The target was the bacterial DNA repair protein RadA.

Its sequence: MTETSADLALLMALLSSFRDRPLPKDVVVFGEVGLAGEIRPVPSGQERLNEAFKHGFKKAIVPIANMPKGGIEGMQIHGVKKLSDAIAAFDEL

The starting minibinder: SRLVERIYRRLRRLLRRLERARRENGRVDEELLEAAEKMIELAKGASDVDELIREFRELASQFSSSAAAAGLIRIVSFTVEDIAEEER

Computed backbone of the complex, before any changes:
């Protein structure tokens, strides 16, 4: 039972480990990653973001196709479409 | 080179962390370990960072069965490229 919607979260954790730069405790990450590094949307992405915000997450790196229109007030959301964009978003955290 | 040796040491540390994570929770699959091991072998044999970056790019394209493994190689490659650019 492999959940591909957690691909981006795993890779950001590995990036954090390789760079010795901890992920902030209030960041949420989700997204499916393709073989060429493309970032694909996941089911119910908007609801996932809303739930994360309710639980105190103030920052997010998610597929650009899952970005809510108008964002979420009080939440710094990085919408990404390829892995290099996600790495850049990680550097901004 | 000194940069290549630094990348080699970071990759060995990454492998140790992946092995620990696999024992503790099972989220790390064999393809991720294989990717780390292959990157370590490439770093051992590379004469400079530009060669290593080329080899990493080629390696990532060869992982057709694991997006996570290919992604790890790309993350490492991007990091190495950034470091190399800053030191030029």
């Amino acid at each position: 039972m492999t959940e591909t919607s957690a691909d981006l979260a795993l890779l950001m954790a590995l990036l954090s480990s390789f760079r010795d730069r901890p992920l902030p405790k209030d960041v949420v990450v989700f997204g499916e990653v393709g073989l060429a590094g493309e970032i694909r949307p996941v089911p119910s992405g908007q609801e996932r973001l809303n739930e994360a915000f309710k639980h105190g997450f103030k920052k997010a790196i998610v597929p650009i196709a899952n970005m809510p229109k108008g964002g979420i007030e009080g939440m710094q959301i990085h919408g990404v479409k390829k892995l290099s964009d996600a790495i850049a978003a990680f550097d901004e955290l | 080179s000194r940069l290549v040796e630094r990348i080699y040491r970071r990759l060995r540390r990454l492998l140790r962390r992946l092995e620990r994570a696999r024992r503790e929770n099972g989220r790390v699959d064999e393809e991720l370990l294989e990717a780390a091991e292959k990157m370590i072998e490439l770093a051992k044999g590379a004469s400079d960072v530009d060669e290593l970056i080329r080899e990493f790019r080629e390696l990532a394209s060869q992982f057709s069965s694991s997006a996570a493994a290919a992604g790890l190689i790309r993350i490492v490659s991007f990091t190495v490229e950034d470091i190399a650019e800053e030191e030029r």

All the structures and changes in binding that follow were computed, not measured.

## Design 1

We began with three binder mutations: Leu14→Ala in helix 1, Leu32→Val in helix 2 and Phe78→Leu in helix 4. Leu14 had rested on target Phe18, Leu32 had grazed target Leu10 and Leu14, and Phe78 had met target Ser84 and Ile87. Were the binder to take these on, the predicted result would be a large loss of binding. No reliable pose emerged; shrinking three hydrophobic side chains perhaps removed too much packing.

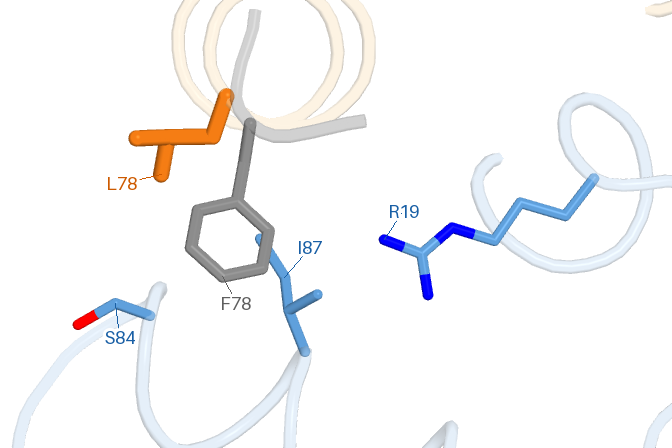
Phe78→Leu near target Arg19, Ser84 and Ile87, with the old side chain gray, the new one orange and target residues blue. Throughout, dashed lines are the polar contacts of just the one model drawn; a bond that most other predictions lack is treated as absent in the text.

## Design 2

Next came Leu32→Phe, Ala67→Ile and Val76→Ile. In helix 4, Ala67 had sat against target Gly34 and Leu35, and Val76 against target Phe18. Predicted binding was far worse than the starting design's. All three larger residues reached their partners, but binder Leu14 lost target Phe18 and binder Arg74 lost target Ala36, suggesting that the bulk disturbed the fit elsewhere.

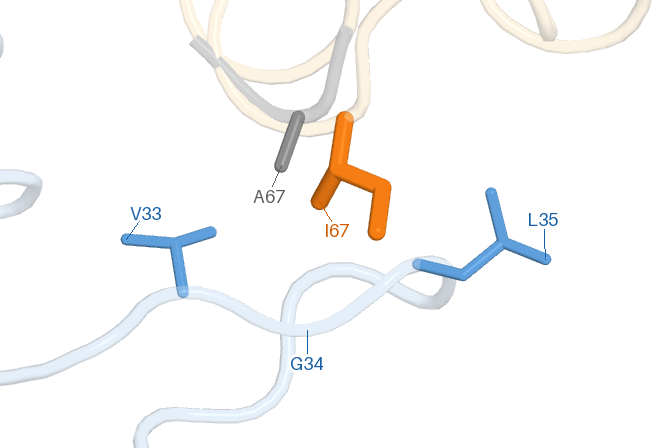
Ala67→Ile beside target Val33, Gly34 and Leu35.

## Design 3

Leu11→Pro and Leu14→Lys replaced two helix 1 leucines that leaned on target Phe18. The computed effect was a large reduction in binding, with no dependable pose. Proline disrupts helices and lysine is costly to bury, so either could have been responsible.

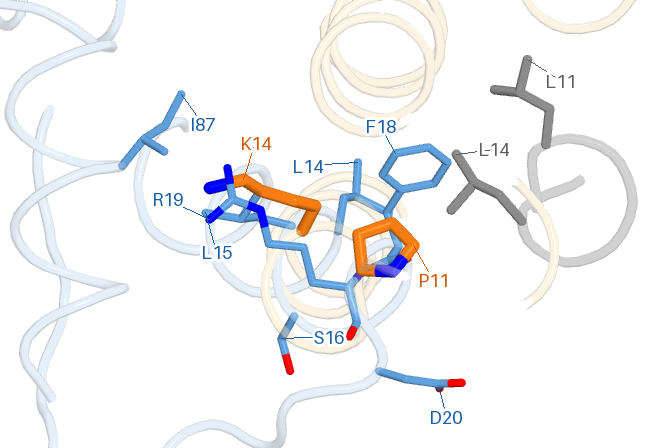
Leu11→Pro and Leu14→Lys, overlaid on the earlier pose, near target Leu14 and Phe18.

## Design 4

Here we had Leu14→Tyr, Arg17→Tyr and Thr79→Glu. On the target, the leucine had touched Phe18, the arginine had bonded to Ser17 and Asp20, and the threonine had contacted Phe18 and hydrogen-bonded to Arg19. Binding was expected to be far weaker than at the start.

Both tyrosines reached target Ala13, and Tyr14 left target Phe18. Glu79 formed a salt bridge with target Arg19 while binder Asp82 lost its own, so the new pairing apparently just displaced an old one.

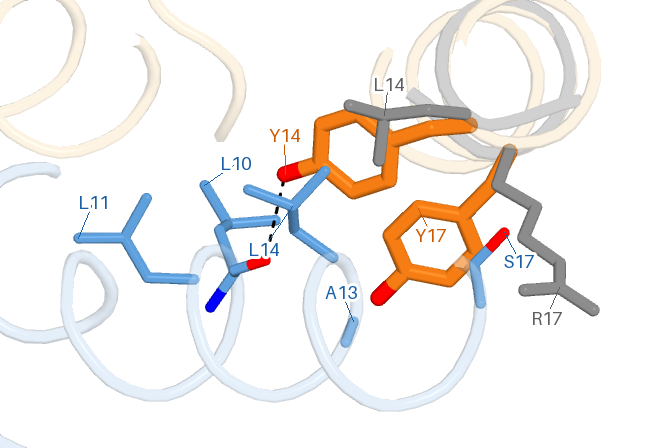
Leu14→Tyr and Arg17→Tyr near target Leu10, Ala13 and Ser17, with the old binder overlaid on the new pose.

## Design 5

Gly71→Tyr and Val76→Ile both fell in helix 4, where the glycine had skimmed target Leu11 and Leu83 and the valine had met target Phe18. Adopting them would, by prediction, bring a large loss of binding. The binder could not be placed confidently, possibly because a ring needed more room than glycine had left.

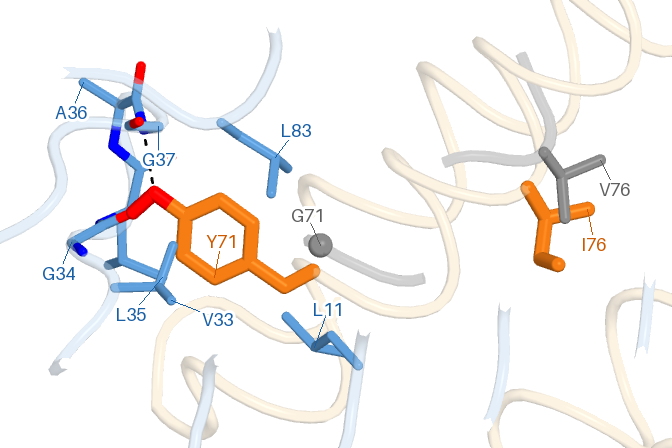
Gly71→Tyr and Val76→Ile, with target Leu11, Leu35 and Leu83.

## Design 6

Then came Arg13→Lys and Arg74→Asp. Arg13 had formed a salt bridge with target Asp20; Arg74 had hydrogen-bonded to the backbone of target Leu35 and rested on neighboring Ala36. Modelled binding was worse than the starting design's. Lys13 held no steady contact, and Asp74 only brushed target Leu83. Aspartate, short and unable to donate that hydrogen bond, probably suited the target's loop poorly.

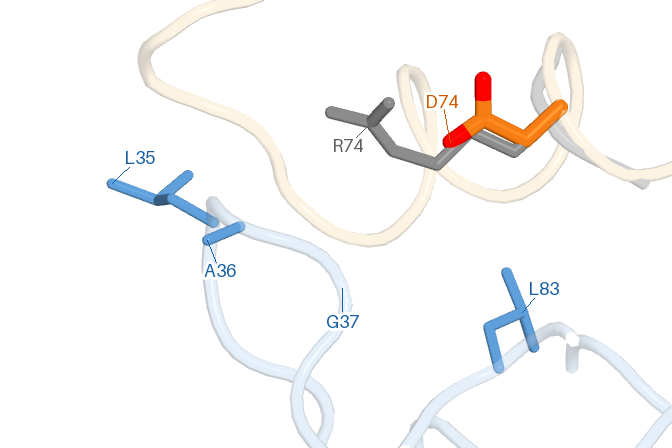
Arg74→Asp near target Leu35, Ala36 and Leu83.

## Design 7

Arg10→Val and Phe78→Tyr changed an arginine lying against target Phe18 and the ring lying against target Ser84 and Ile87. The predicted effect was a steep reduction in binding. Without a trustworthy pose, contacts could not tell us why.

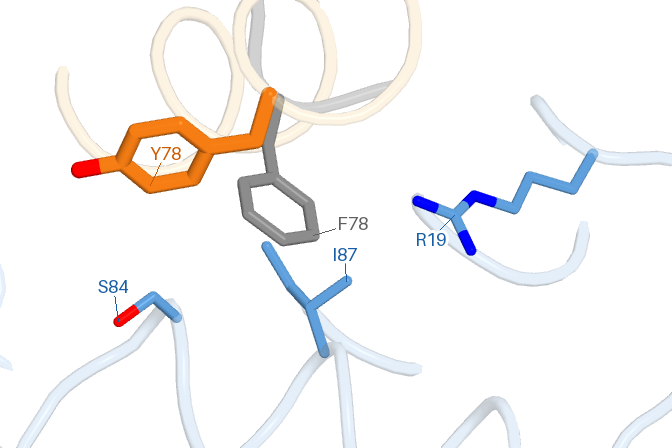
Phe78→Tyr, overlaid on the earlier pose, near target Arg19, Ser84 and Ile87.

## Design 8

Val28→Ala changed a loop residue with no steady target contact, and Phe78→Gln again replaced the ring on target Ser84 and Ile87. For this variant, binding was expected to be stronger than at the start. It became the best design so far, and both mutations were carried forward.

Gln78 kept only target Ile87, while binder Leu32 settled onto target Leu14. Glutamine may have suited a partly exposed spot, or the loop change may have helped seat helix 2; we couldn't separate the two.

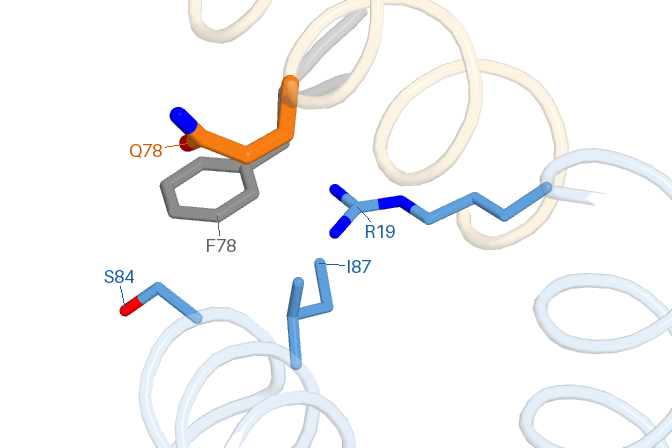
Phe78→Gln beside target Arg19, Ser84 and Ile87.

## Design 9

On that background came Arg27→Leu and Thr79→Glu. The loop arginine had paired with target Glu3, and the threonine had met target Phe18 and Arg19. Were the binder to take both, the predicted result would be a large loss of binding. Leu27 made no lasting contact, and Glu79 again took target Arg19 from binder Asp82. Giving up two salt bridges for one may have been the cost.

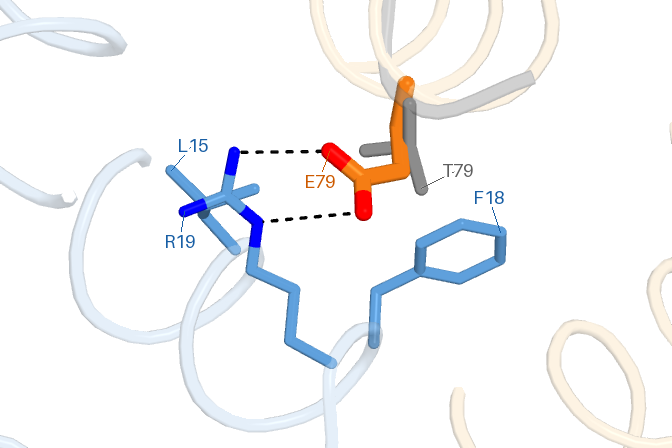
Thr79→Glu beside target Leu15, Phe18 and Arg19.

## Design 10

Ser64→Met altered a loop residue grazing target Leu35, while Val76→Phe and Thr79→Met altered two neighbors of target Phe18. Computed binding was far worse than that of the best design so far. No convincing pose appeared, and crowding around that target ring was one possible cause.

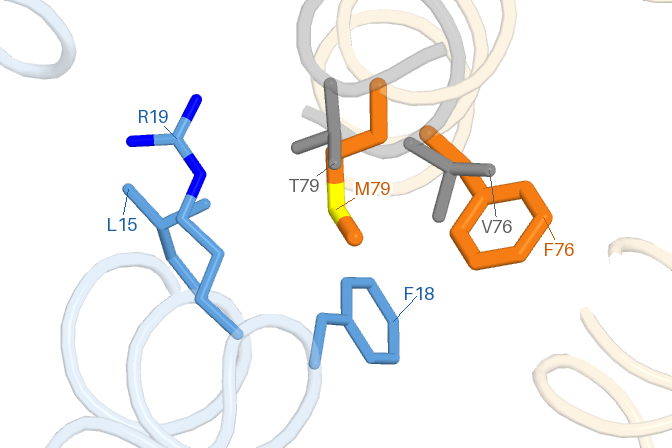
Val76→Phe and Thr79→Met near target Leu15, Phe18 and Arg19.

## Design 11

Ile7→Tyr and Val76→Ala changed residues touching target Phe18 from helices 1 and 4. Against the best design so far, the modelled effect was a large reduction in binding. The pose was uncertain, but enlarging one wall and trimming another could have spoiled the ring's pocket.

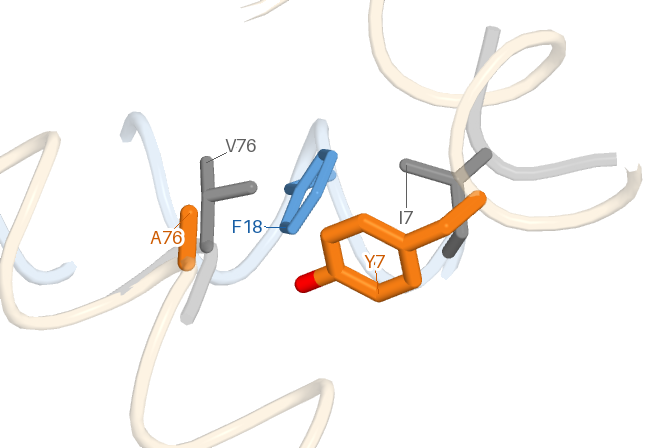
Ile7→Tyr and Val76→Ala around target Phe18.

## Design 12

Next were Arg13→Gln, Leu14→Asn and Ala67→Lys. Arg13 by then only skimmed target Ser17, Phe18 and Asp20; Leu14 lay on target Phe18, and Ala67 on target Gly34 and Leu35. Binding was expected to be much weaker, and no pose was reliable. A polar asparagine plausibly made a poor substitute for leucine against an aromatic ring.

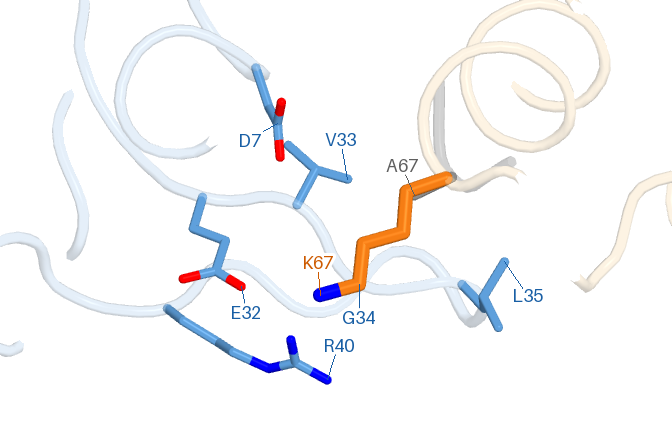
Ala67→Lys, overlaid on the earlier pose, near target Asp7, Gly34 and Leu35.

## Design 13

This design combined Leu18→Ile, Ile75→Leu and Thr79→Asp. On the target, the first position had grazed Leu14, the second had covered Leu11, Leu15 and Ile87, and the third had met Phe18 and Arg19. Taking them on would mean a large predicted loss of binding.

Ile18 pressed onto target Leu14, and Leu75 kept its partners. Asp79 paired with target Arg19 at binder Asp82's expense, and binder Arg17 released target Ser17. An acid at 79 again looked suspect, perhaps because its charge lay beside target Phe18.

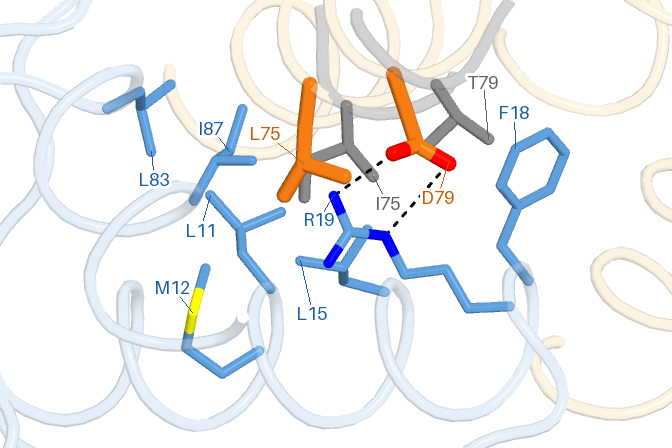
Ile75→Leu and Thr79→Asp near target Leu11, Leu15, Phe18 and Arg19.

## Design 14

With Arg17→Asn, Gly71→Tyr and Thr79→Trp, we revisited the hydrogen-bond partner of target Ser17, the glycine near target Leu11 and Leu83, and the threonine on target Phe18 and Arg19. Predicted binding was far worse than that of the best design so far. There was no clear pose; two added rings may have overfilled the face of helix 4.

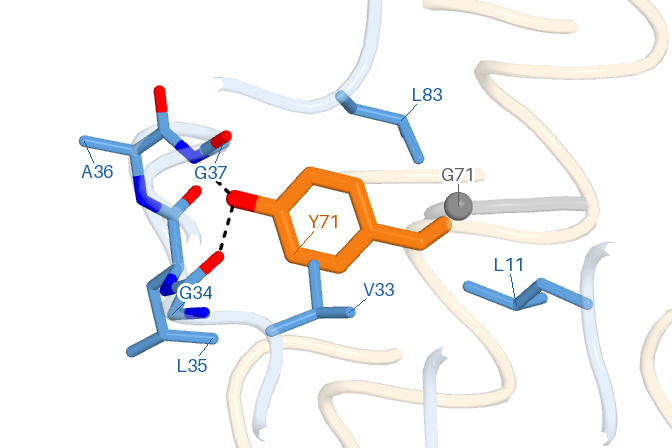
Gly71→Tyr near target Leu11, Leu35 and Leu83.

## Design 15

Leu11→Tyr, Arg17→Lys and Thr79→Glu changed partners of target Phe18, Ser17 and Arg19, respectively. The computed effect was a sharp reduction in binding. That fitted the other designs with an acid at 79, though no pose was firm enough to explain it.

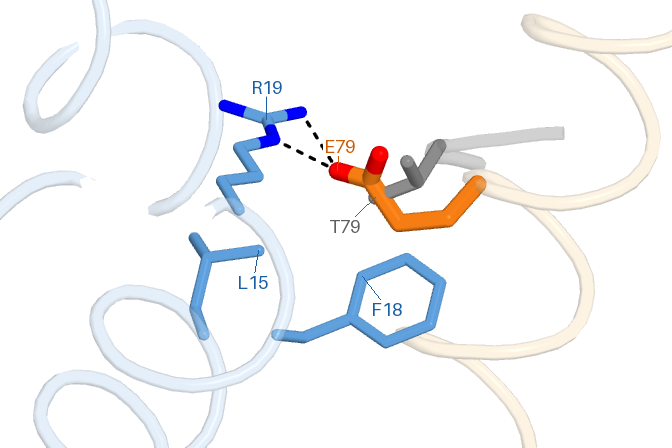
Thr79→Glu with target Leu15, Phe18 and Arg19.

## Design 16

Ala67→Val, Arg74→Phe and Thr79→Tyr ran along helix 4. The first two positions had touched the target from Gly34 to Ala36, and the third had touched target Phe18 and Arg19. Binding was expected to be about on par with the best design so far, which stayed in place.

Val67 shifted to target Asp7 and Val33, Phe74 found target Leu83, Ser84 and Ile87, and Tyr79 kept target Phe18. New packing may have offset lost polar contacts, including binder Asp82's salt bridge.

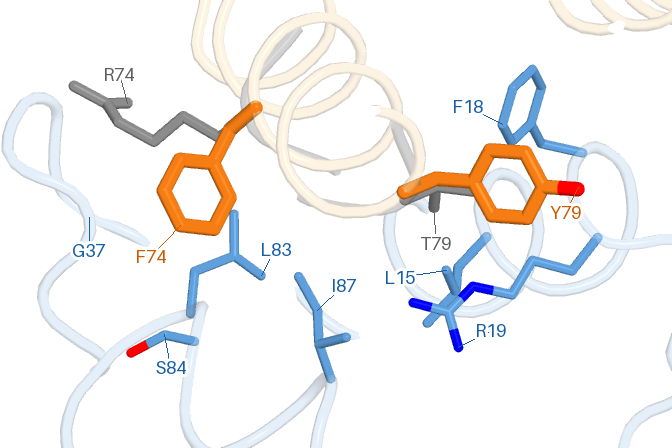
Arg74→Phe and Thr79→Tyr near target Phe18, Leu83, Ser84 and Ile87.

## Design 17

Ile7→Gln and Leu14→Val replaced two contacts with target Phe18, and Leu32→Phe replaced one with target Leu14. Were the binder to adopt them, the modelled result would be a large loss of binding. The pose shifted: Gln7 and Phe32 had no stable partners, and Val14 merely brushed target Ser17. The hydrophobic grip on that target helix had probably loosened.

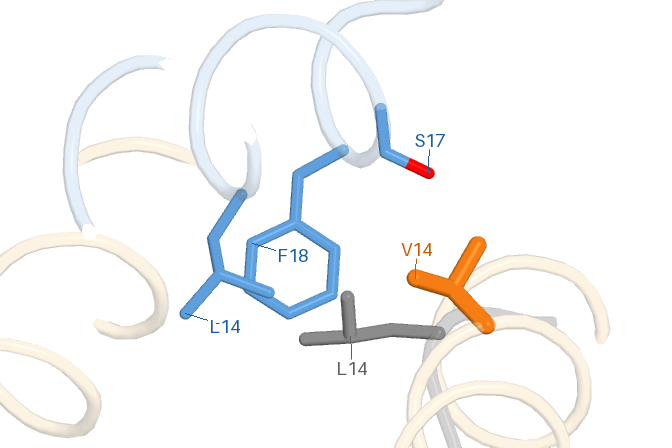
Binder Leu14→Val near target Leu14, Ser17 and Phe18.

## Design 18

Then came Leu11→Val, Ala68→Glu and Gly71→Leu. The leucine had rested on target Phe18, the alanine had grazed target Leu10 and Leu11, and the glycine had skimmed target Leu11 and Leu83. Predicted binding was far worse than that of the best design so far, with no credible pose. Charge beside those leucines, or crowding at 71, might have contributed.

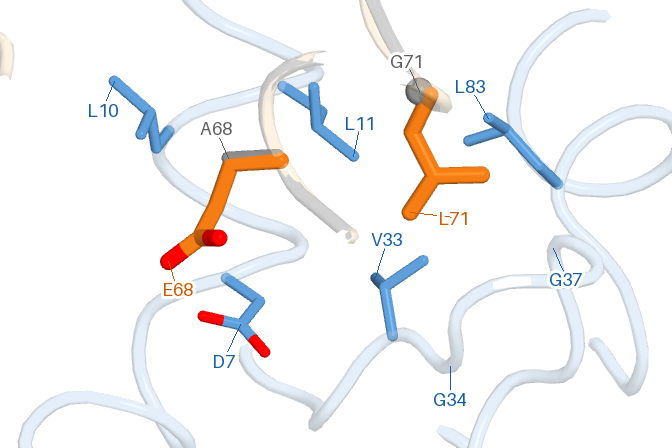
Ala68→Glu and Gly71→Leu, overlaid on the earlier pose, near target Asp7, Leu10, Leu11 and Leu83.

## Design 19

Leu18→Ile, Ala21→Ile and Ala68→Val came together. Leu18 had grazed target Leu14, Ala21 in helix 1 had no steady partner, and Ala68 had grazed target Leu10 and Leu11. Judged against the best design so far, the predicted effect on binding was an improvement, and all three were kept.

Ile18 and binder Leu14 now pressed on target Leu14, Ile21 reached target Leu10, and Val68 met target Asp7 and Leu11. Better coverage of these leucines probably outweighed the hydrogen bonds that binder Arg17 lost with target Ser17, though no single mutation could claim the credit.

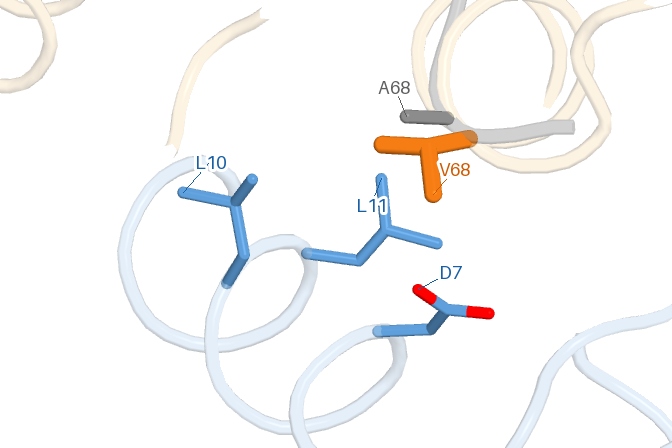
Ala68→Val beside target Asp7, Leu10 and Leu11.

## What the predictions favored

Design 19 was the best overall, carrying Leu18→Ile, Ala21→Ile, Val28→Ala, Ala68→Val and Phe78→Gln. Its modelled interface was confident, and its predicted binding was better than at the start.

Its sequence: SRLVERIYRRLRRLLRRIERIRRENGRADEELLEAAEKMIELAKGASDVDELIREFRELASQFSSSAVAAGLIRIVSQTVEDIAEEER

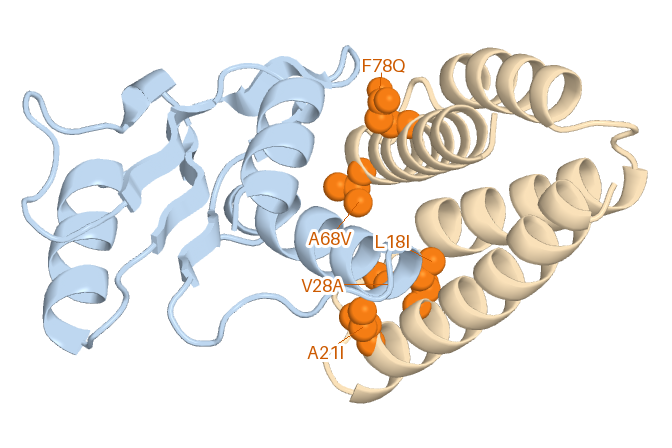
The whole final complex, with the target pale blue, the binder pale orange and side chains that differ from the start as orange spheres.

So what did this target want? The predictions favored a close hydrophobic fit along its helix from Leu10 to Phe18. Binder Arg10, Leu11, Leu14, Val76 and Thr79 surrounded target Phe18, while binder Leu32, Leu72 and Ile75 covered the nearby leucines. Branched hydrophobic residues at binder positions 18, 21 and 68 were favored as a group, as was glutamine at 78 alongside alanine at 28.

Polar contacts looked more negotiable. Binder Arg74 held the backbone of target Leu35, and binder Thr79 and Asp82 held target Arg19, yet a design with aromatics at 74 and 79 did about as well.

The predictions disfavored designs that replaced binder Leu11, Leu14 or Val76, put bulk at Gly71, or placed an acid at 68, 74 or 79. Those mutations always came with others, so each warning was an inference. What fared best was preserving the pocket around target Phe18 and adding modest hydrophobic side chains beside it.